# Side-chain swaps in a nanobody against GABARAPL2

The target is gamma-aminobutyric acid receptor-associated protein-like 2 (GABARAPL2).

Target sequence: MKWMFKEDHSLEHRCVESAKIRNKYPDRVPVIVEKVSGSQIVDIDKRKYLVPSDITVAQFMWIIRKRIQLPSEKAIFLFVDKTVPQSSLTMGQLYEKEKDEDGFLYVAYSGENTFGY

Starting nanobody, numbered sequentially along the chain: QWQLVESGGGLVQAGGSLRLSCTASGFTFSDAFLGWYRQTAGNEREWVAFISDEGETDYADSVEGRFTISRDNAKNTVYLQMNSLKPEDTAVYYCAAYLDYPDSYIIDAYWGQGTPVTVSS

Here is the predicted structure of the unmutated complex.
């Protein structure tokens, strides 16, 4: 998947920014949220989040649903590194396990239960 | 200023029931996502239950089928009905509220002070 955040910012810039965020907000984790390319689901209007480390993946999915105003009958799926993360993990646990080399956690969302290409 | 106040904790025999309440002020309660957490001495806080602003619920495996989260937006209150209590449910219970404001990329998190629950065998 091509991440617009990585296209718009150099690796050096991303590393510096994630380090600043972690230092200033130790109870948050920096997360990038982007739509899977080709998915029919609505685009998110904001892709960078400082997420409380103690909410679960399931709880974060509901926050994303509200952000994109997704109707309750429409499905949404979250992917990290092309796999569906366990919904009971905290975002802090997921961050430590799956953070990118630049210090951000990258979360893709889709209306389909498959990682799109 | 925001506030979350838990109540309803106490001592109960195994197999018994308790209902926890958490009353909120200082933020738009109907927009908040709400959760219950618990913590035992020397351990990290453990997620228990969650309810979205639209009333969708989810539970930790250890409590599913025994605990029920609900909300009353008219009273700015979230509840945790705890049935079939076990000694391992003994903990301090915290309510939490999360808000995602449109003009911020920081998700706000608010915590109560906790209410102790002891389940004796």
């Amino acid at each position: 998947m091509k991440w617009m955040f990585k296209e718009d910012h150099s690796l050096e810039h991303r590393c510096v920014e994630s380090a600043k965020i972690r230092n200033k907000y130790p109870d948050r984790v920096p997360v990038i949220v982007e739509k899977v390319s080709g998915s029919q689901i609505v685009d998110i209007d904001k892709r960078k989040y400082l997420v409380p480390s103690d909410i679960t993946v399931a709880q974060f999915m509901w926050i994303i649903r509200k952000r994109i105003q997704l109707p309750s009958e429409k499905a949404i799926f979250l992917f990290v590194d092309k796999t569906v993360p366990q919904s009971s993990l905290t975002m802090g646990q997921l961050y430590e396990k799956e953070k990118d080399e630049d210090g951000f956690l990258y979360v893709a969302y889709s209306g389909e239960n498959t990682f799109g290409y | 200023q925001w506030q979350l106040v838990e109540s309803g904790g106490g001592l109960v025999q195994a197999g018994g029931s308790l209902r926890l309440s958490c009353t909120a002020s200082g933020f738009t309660f109907s927009d908040a996502f709400l959760g219950w957490y618990r913590q035992t001495a020397g351990n990290e806080r453990e997620w228990v239950a969650f309810i979205s602003d639209e009333g969708e619920t989810d539970y930790a495996d250890s409590v599913e089928g025994r605990f029920t989260i609900s909300r009353d937006n008219a009273k700015n209150t979230v509840y945790l009905q705890m049935n079939s209590l076990k000694p391992e449910d003994t903990a301090v219970y915290y309510c939490a509220a999360y808000l995602d404001y449109p003009d911020s990329y920081i998700i706000d998190a608010y915590w109560g002070q906790g209410t102790p629950v002891t389940v004796s065998s």

Every structure and outcome here is a computed prediction, not a laboratory measurement.

## Trial 1: S52N

Versus the starting design, the S52N variant is probably the stronger binder. In the binder's CDR2 loop, S52 has no stable contact, whereas the longer asparagine reaches target W62. Binder D58 also settles against W62 as E56 withdraws, and binder I107 leaves target F60. Better coverage of the tryptophan may explain the gain. This variant becomes the incumbent, the design to beat.

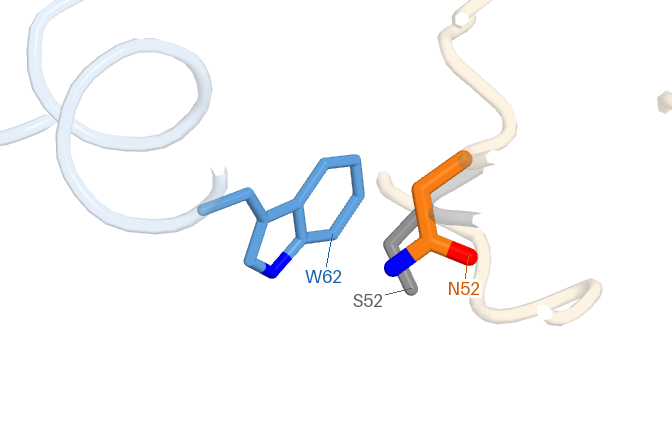
S52N beside target W62, with the old side chain gray, the new one orange and the target blue. Throughout, dashed lines are the polar contacts of just the one model drawn; the text goes by what most predictions agree on, which may be fewer bonds.

## Trial 2: D100E

The predicted binding outcome for D100E, compared with the incumbent, is a loss. Either acid at this CDR3 position touches target I63 and forms a salt bridge with R67. Glutamate, however, stops packing against that arginine, and binder S104 loses its backbone hydrogen bond to it. Side-chain length seems to matter even when charge is preserved. D100 stays.

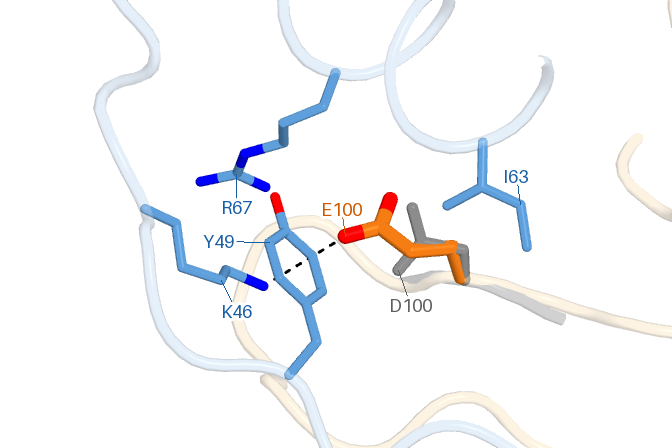
D100E with target K46, Y49, I63 and R67.

## Trial 3: F33W+I51V

When F33W+I51V is applied, binding is expected to weaken. In CDR1, F33 lies against target W62, I63 and K66. Tryptophan gives up K66, and binder D100 separates from target I63. CDR2 position 51 only grazes W62 either way. The larger ring may fit poorly, though neither swap is tested alone. Both are dropped.

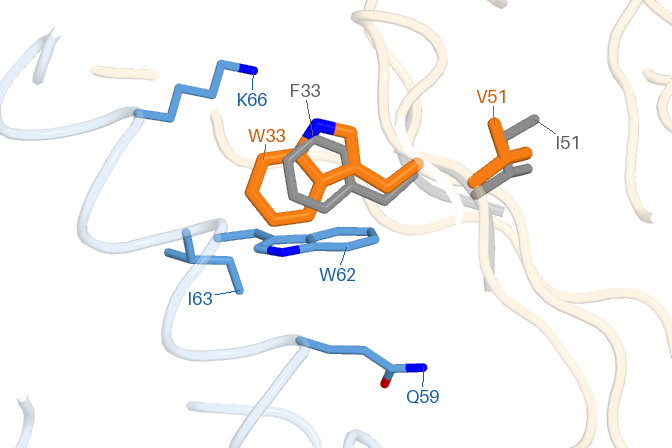
F33W+I51V with target Q59, W62, I63 and K66.

## Trial 4: I51W+E56W

Per the model, I51W+E56W probably lowers affinity sharply. Both original CDR2 residues merely brush target W62. With two tryptophans, the binder cannot be placed reliably, so there are no new contacts to interpret. The added bulk might disrupt the loop or its approach to the target. The incumbent stands.

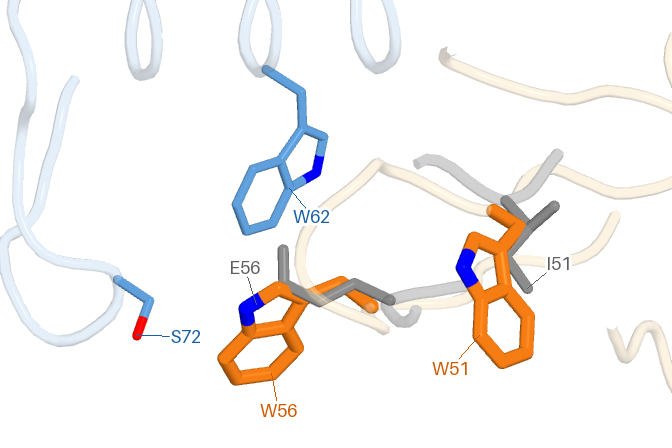
I51W+E56W with target W62 and S72.

## Trial 5: I106V

Versus the incumbent, the I106V variant is predicted to bind about equally well. Both residues at this CDR3 position rest on target Y25 and L50, suggesting that this hydrophobic patch does not need isoleucine's extra carbon. The swap is not adopted.

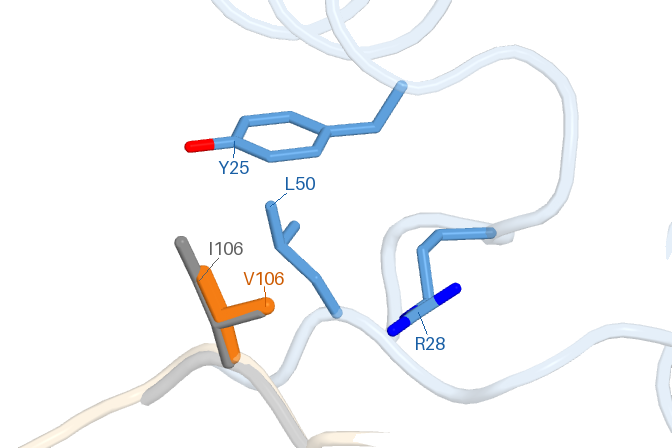
I106V with target Y25, R28 and L50.

## Trial 6: I106L

For I106L, the computed binding outcome is a loss against the incumbent. Leucine keeps target Y25 and L50 and even adds R28, so the contacts do not explain the result. Isoleucine and valine both branch at the beta carbon, which may suit the extended backbone beside the target's strand better. Leucine is discarded.

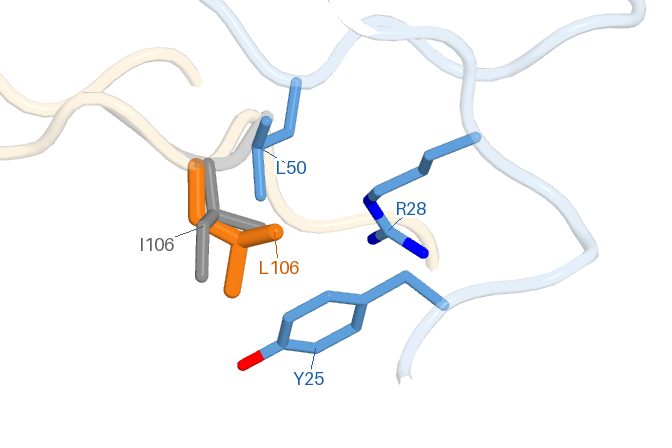
I106L with target Y25, R28 and L50.

## Trial 7: Y101P

With Y101P applied, the modelled grip on the target strengthens. In CDR3, Y101 makes a backbone hydrogen bond to target R67, while proline hardly reaches that residue. The contacts therefore offer no reason for the gain. Proline restricts backbone rotation and, next to binder P102, may hold the loop in a favorable shape. Y101P joins S52N in the incumbent.

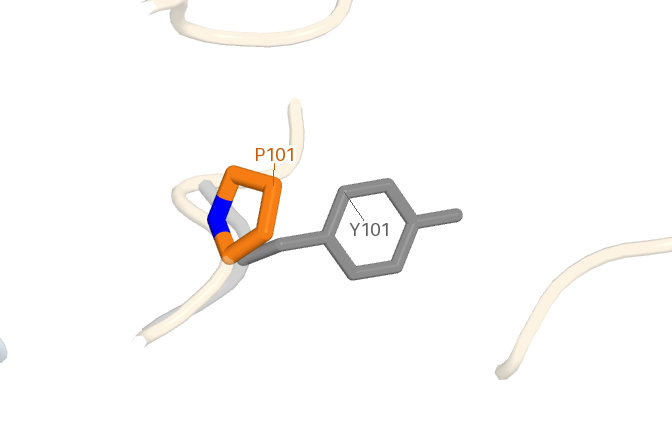
Y101P, with no target residue near enough to draw.

## Trial 8: D31E

Per the model, D31E probably leaves affinity about where it is. This CDR1 residue bonds to target K66 through its backbone before and after the swap, which plausibly makes side-chain length unimportant. The incumbent keeps D31.

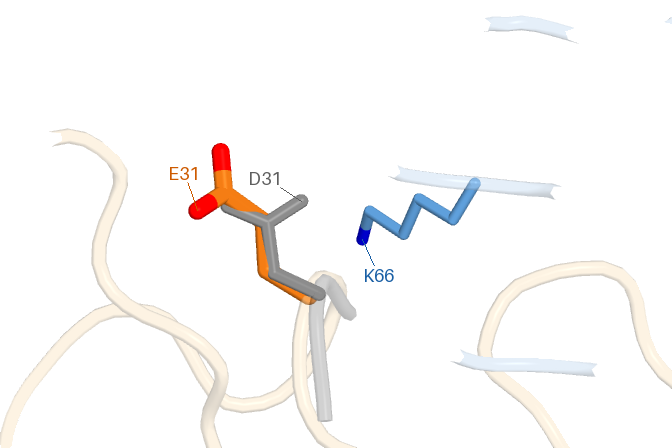
D31E with target K66.

## Trial 9: N52M

Versus the incumbent, the N52M variant is predicted to be the weaker binder. Methionine still meets target W62, but binder F33 and D58 lose their contact with that ring while E56 gains one. The long side chain may displace neighbors that compact asparagine accommodates. N52 stays.

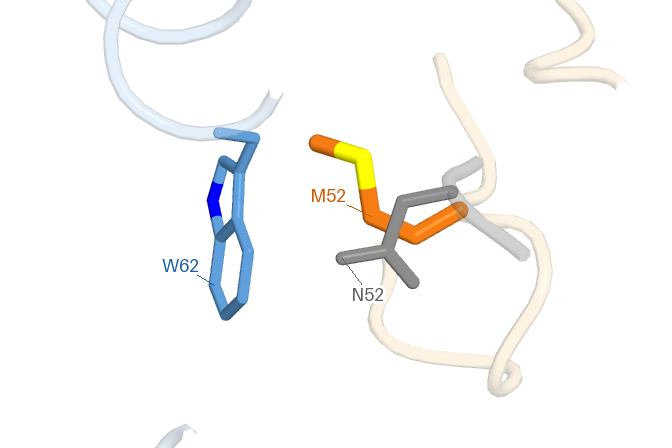
N52M with target W62.

## Trial 10: Y105P+D108P

The predicted binding outcome for Y105P+D108P, both in CDR3, is a loss. Like tyrosine, P105 lies against target K48 and L50 and keeps the main-chain hydrogen bond with L50. Position 108 only skims target R28 in either form, and binder P101 gains a backbone hydrogen bond to target K46. These contacts do not account for the loss, though the loop may be overly constrained. The pair is set aside.

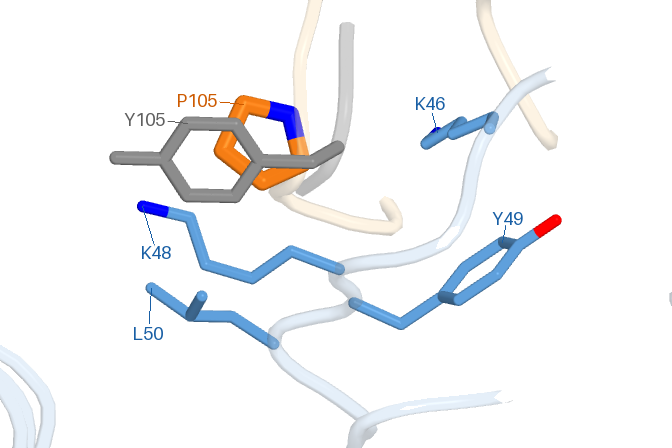
Y105P with target K46, K48, Y49 and L50.

## Trial 11: F33I+D58L

When F33I+D58L is applied, binding is expected to remain much the same. Binder I33 retains target W62 and I63 but loses K66. In CDR2, L58 keeps target W62 and adds A58, while binder E56 also closes on W62. New hydrophobic contact might offset the lost ring, but the effects cannot be separated. Neither swap is kept.

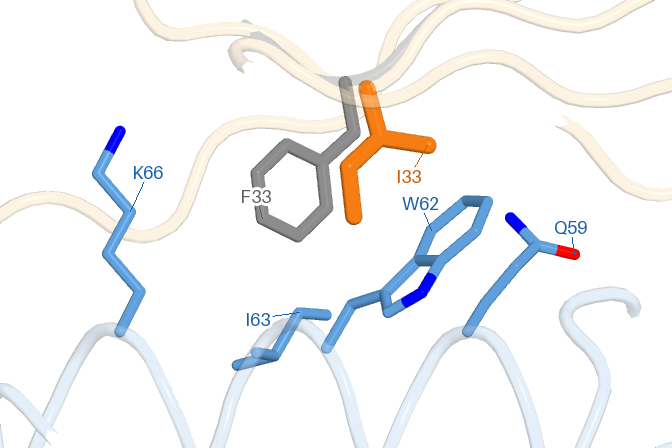
F33I with target Q59, W62, I63 and K66.

## Trial 12: F33Y+Y105P

Per the model, F33Y+Y105P probably has little effect on affinity. Binder Y33 preserves phenylalanine's contacts and adds a hydrogen bond to the backbone of target W62. Binder P105 holds target K48 and L50 as before, and the P101 backbone again bonds to target K46. Extra hydrogen bonds evidently do not guarantee a gain. The incumbent is unchanged.

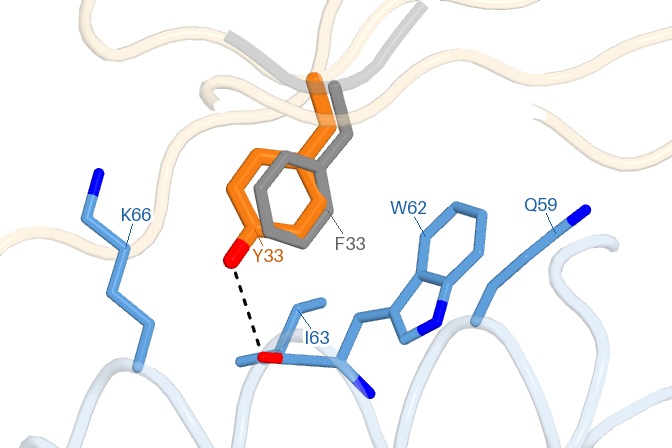
F33Y with target Q59, W62, I63 and K66.

## Trial 13: Y105P+I106V

Versus the incumbent, the Y105P+I106V variant is predicted to be the stronger binder. The partners are unchanged: P105 meets target K48 and L50, retaining the main-chain bond, and V106 meets target Y25 and L50. A stiffer, more compact segment may fit the target's strand better, though the contacts cannot show this. I106V was neutral in an earlier background and Y105P has not been tried alone, so credit belongs to the pair. Both enter the incumbent.

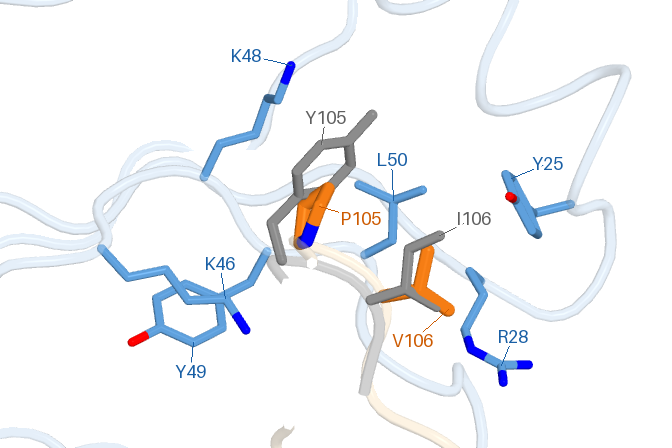
Y105P+I106V with target Y25, R28, K46, K48, Y49 and L50.

## Trial 14: E56V

Compared with the incumbent, E56V comes out as a loss in predicted binding. In CDR2, glutamate only brushes target W62 and S72, whereas valine presses against W62. Binder A109 gains target P52, but packing disappears between binder N52 and target W62, binder F50 and target T56, and binder Y37 and target D54. The local gain seems to unsettle the wider fit. E56 stays.

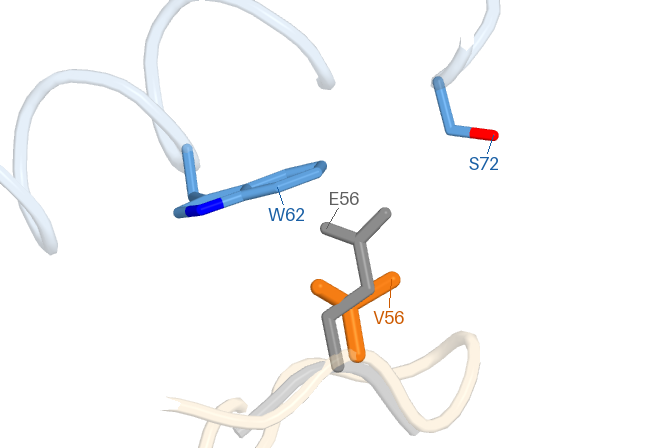
E56V with target W62 and S72.

## Trial 15: F33Y

When F33Y is applied alone, binding is expected to weaken. Of phenylalanine's target partners, W62, I63 and K66, tyrosine keeps only I63. Binder D31 also loses its backbone bond to K66, and binder F50 leaves target T56. The hydrogen bond to W62 seen in trial 12 is absent, suggesting that tolerance for the hydroxyl depends on the rest of the design. F33 stays.

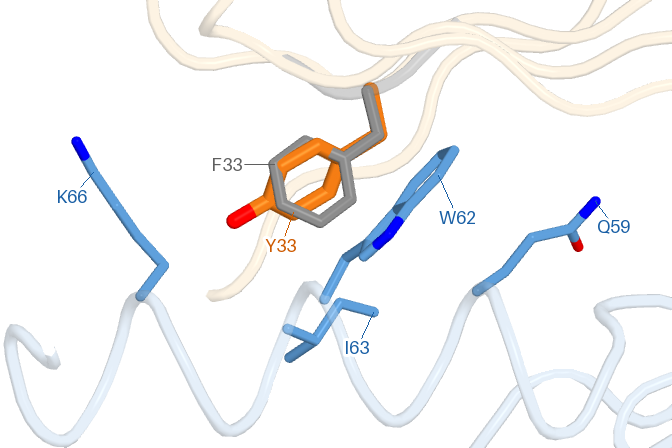
F33Y with target Q59, W62, I63 and K66.

## Trial 16: E54A

Per the model, E54A probably makes little difference to affinity. The CDR2 glutamate scarcely reaches target S72, and alanine has no lasting contact, so the position appears peripheral. Binder P101 gains a backbone hydrogen bond to target R67 without evident benefit. The incumbent keeps E54.

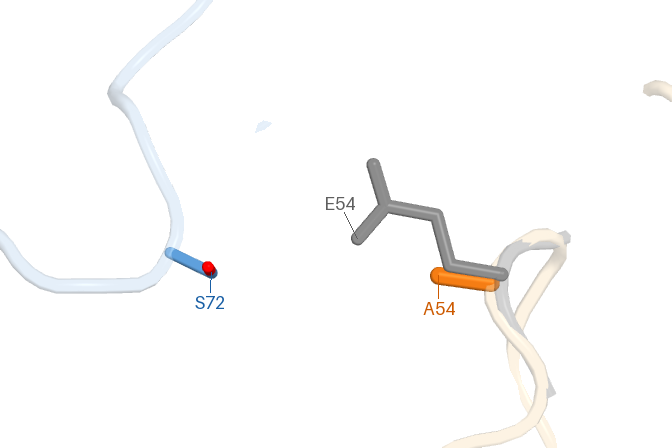
E54A with target S72.

## The resulting design: S52N+Y101P+Y105P+I106V

The best design is the incumbent from trial 13. It is predicted to bind far better than the starting nanobody, and its interface is modelled with confidence.

Final sequence: QWQLVESGGGLVQAGGSLRLSCTASGFTFSDAFLGWYRQTAGNEREWVAFINDEGETDYADSVEGRFTISRDNAKNTVYLQMNSLKPEDTAVYYCAAYLDPPDSPVIDAYWGQGTPVTVSS

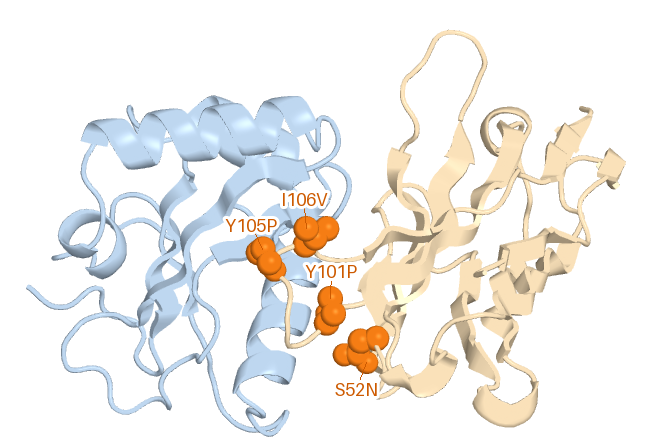
The final complex, with the target pale blue, the binder pale orange and side chains that differ from the start as orange spheres.

## What this target wants from a binder

Along the target's K48–P52 strand, the predictions favor backbone pairing supported by compact hydrophobic side chains. Binder P105 and I107 hydrogen-bond to the backbone of target L50, and I107 also contacts target Y49, V51, P52 and I63. Binder position 106 prefers valine or isoleucine to leucine. Proline is favored at 101, and at 105 together with V106.

On the target helix bearing W62, I63, K66 and R67, the favored binder places aromatic F33 and F50 and a small polar N52. Acids meet the target's lysines: binder D53 pairs with K66, and D100 with K46 in a nearby loop. Binder Y37, W47, Y98 and W111 cover the target's D54–T56 loop, although no trial varies them.

The predictions argue against lengthening binder D100 or placing methionine at 52, valine at 56 or, in the final background, tyrosine at 33. They also disfavor the pairs F33W+I51V, Y105P+D108P and especially I51W+E56W. Around target W62, judge a new contact alongside those it displaces.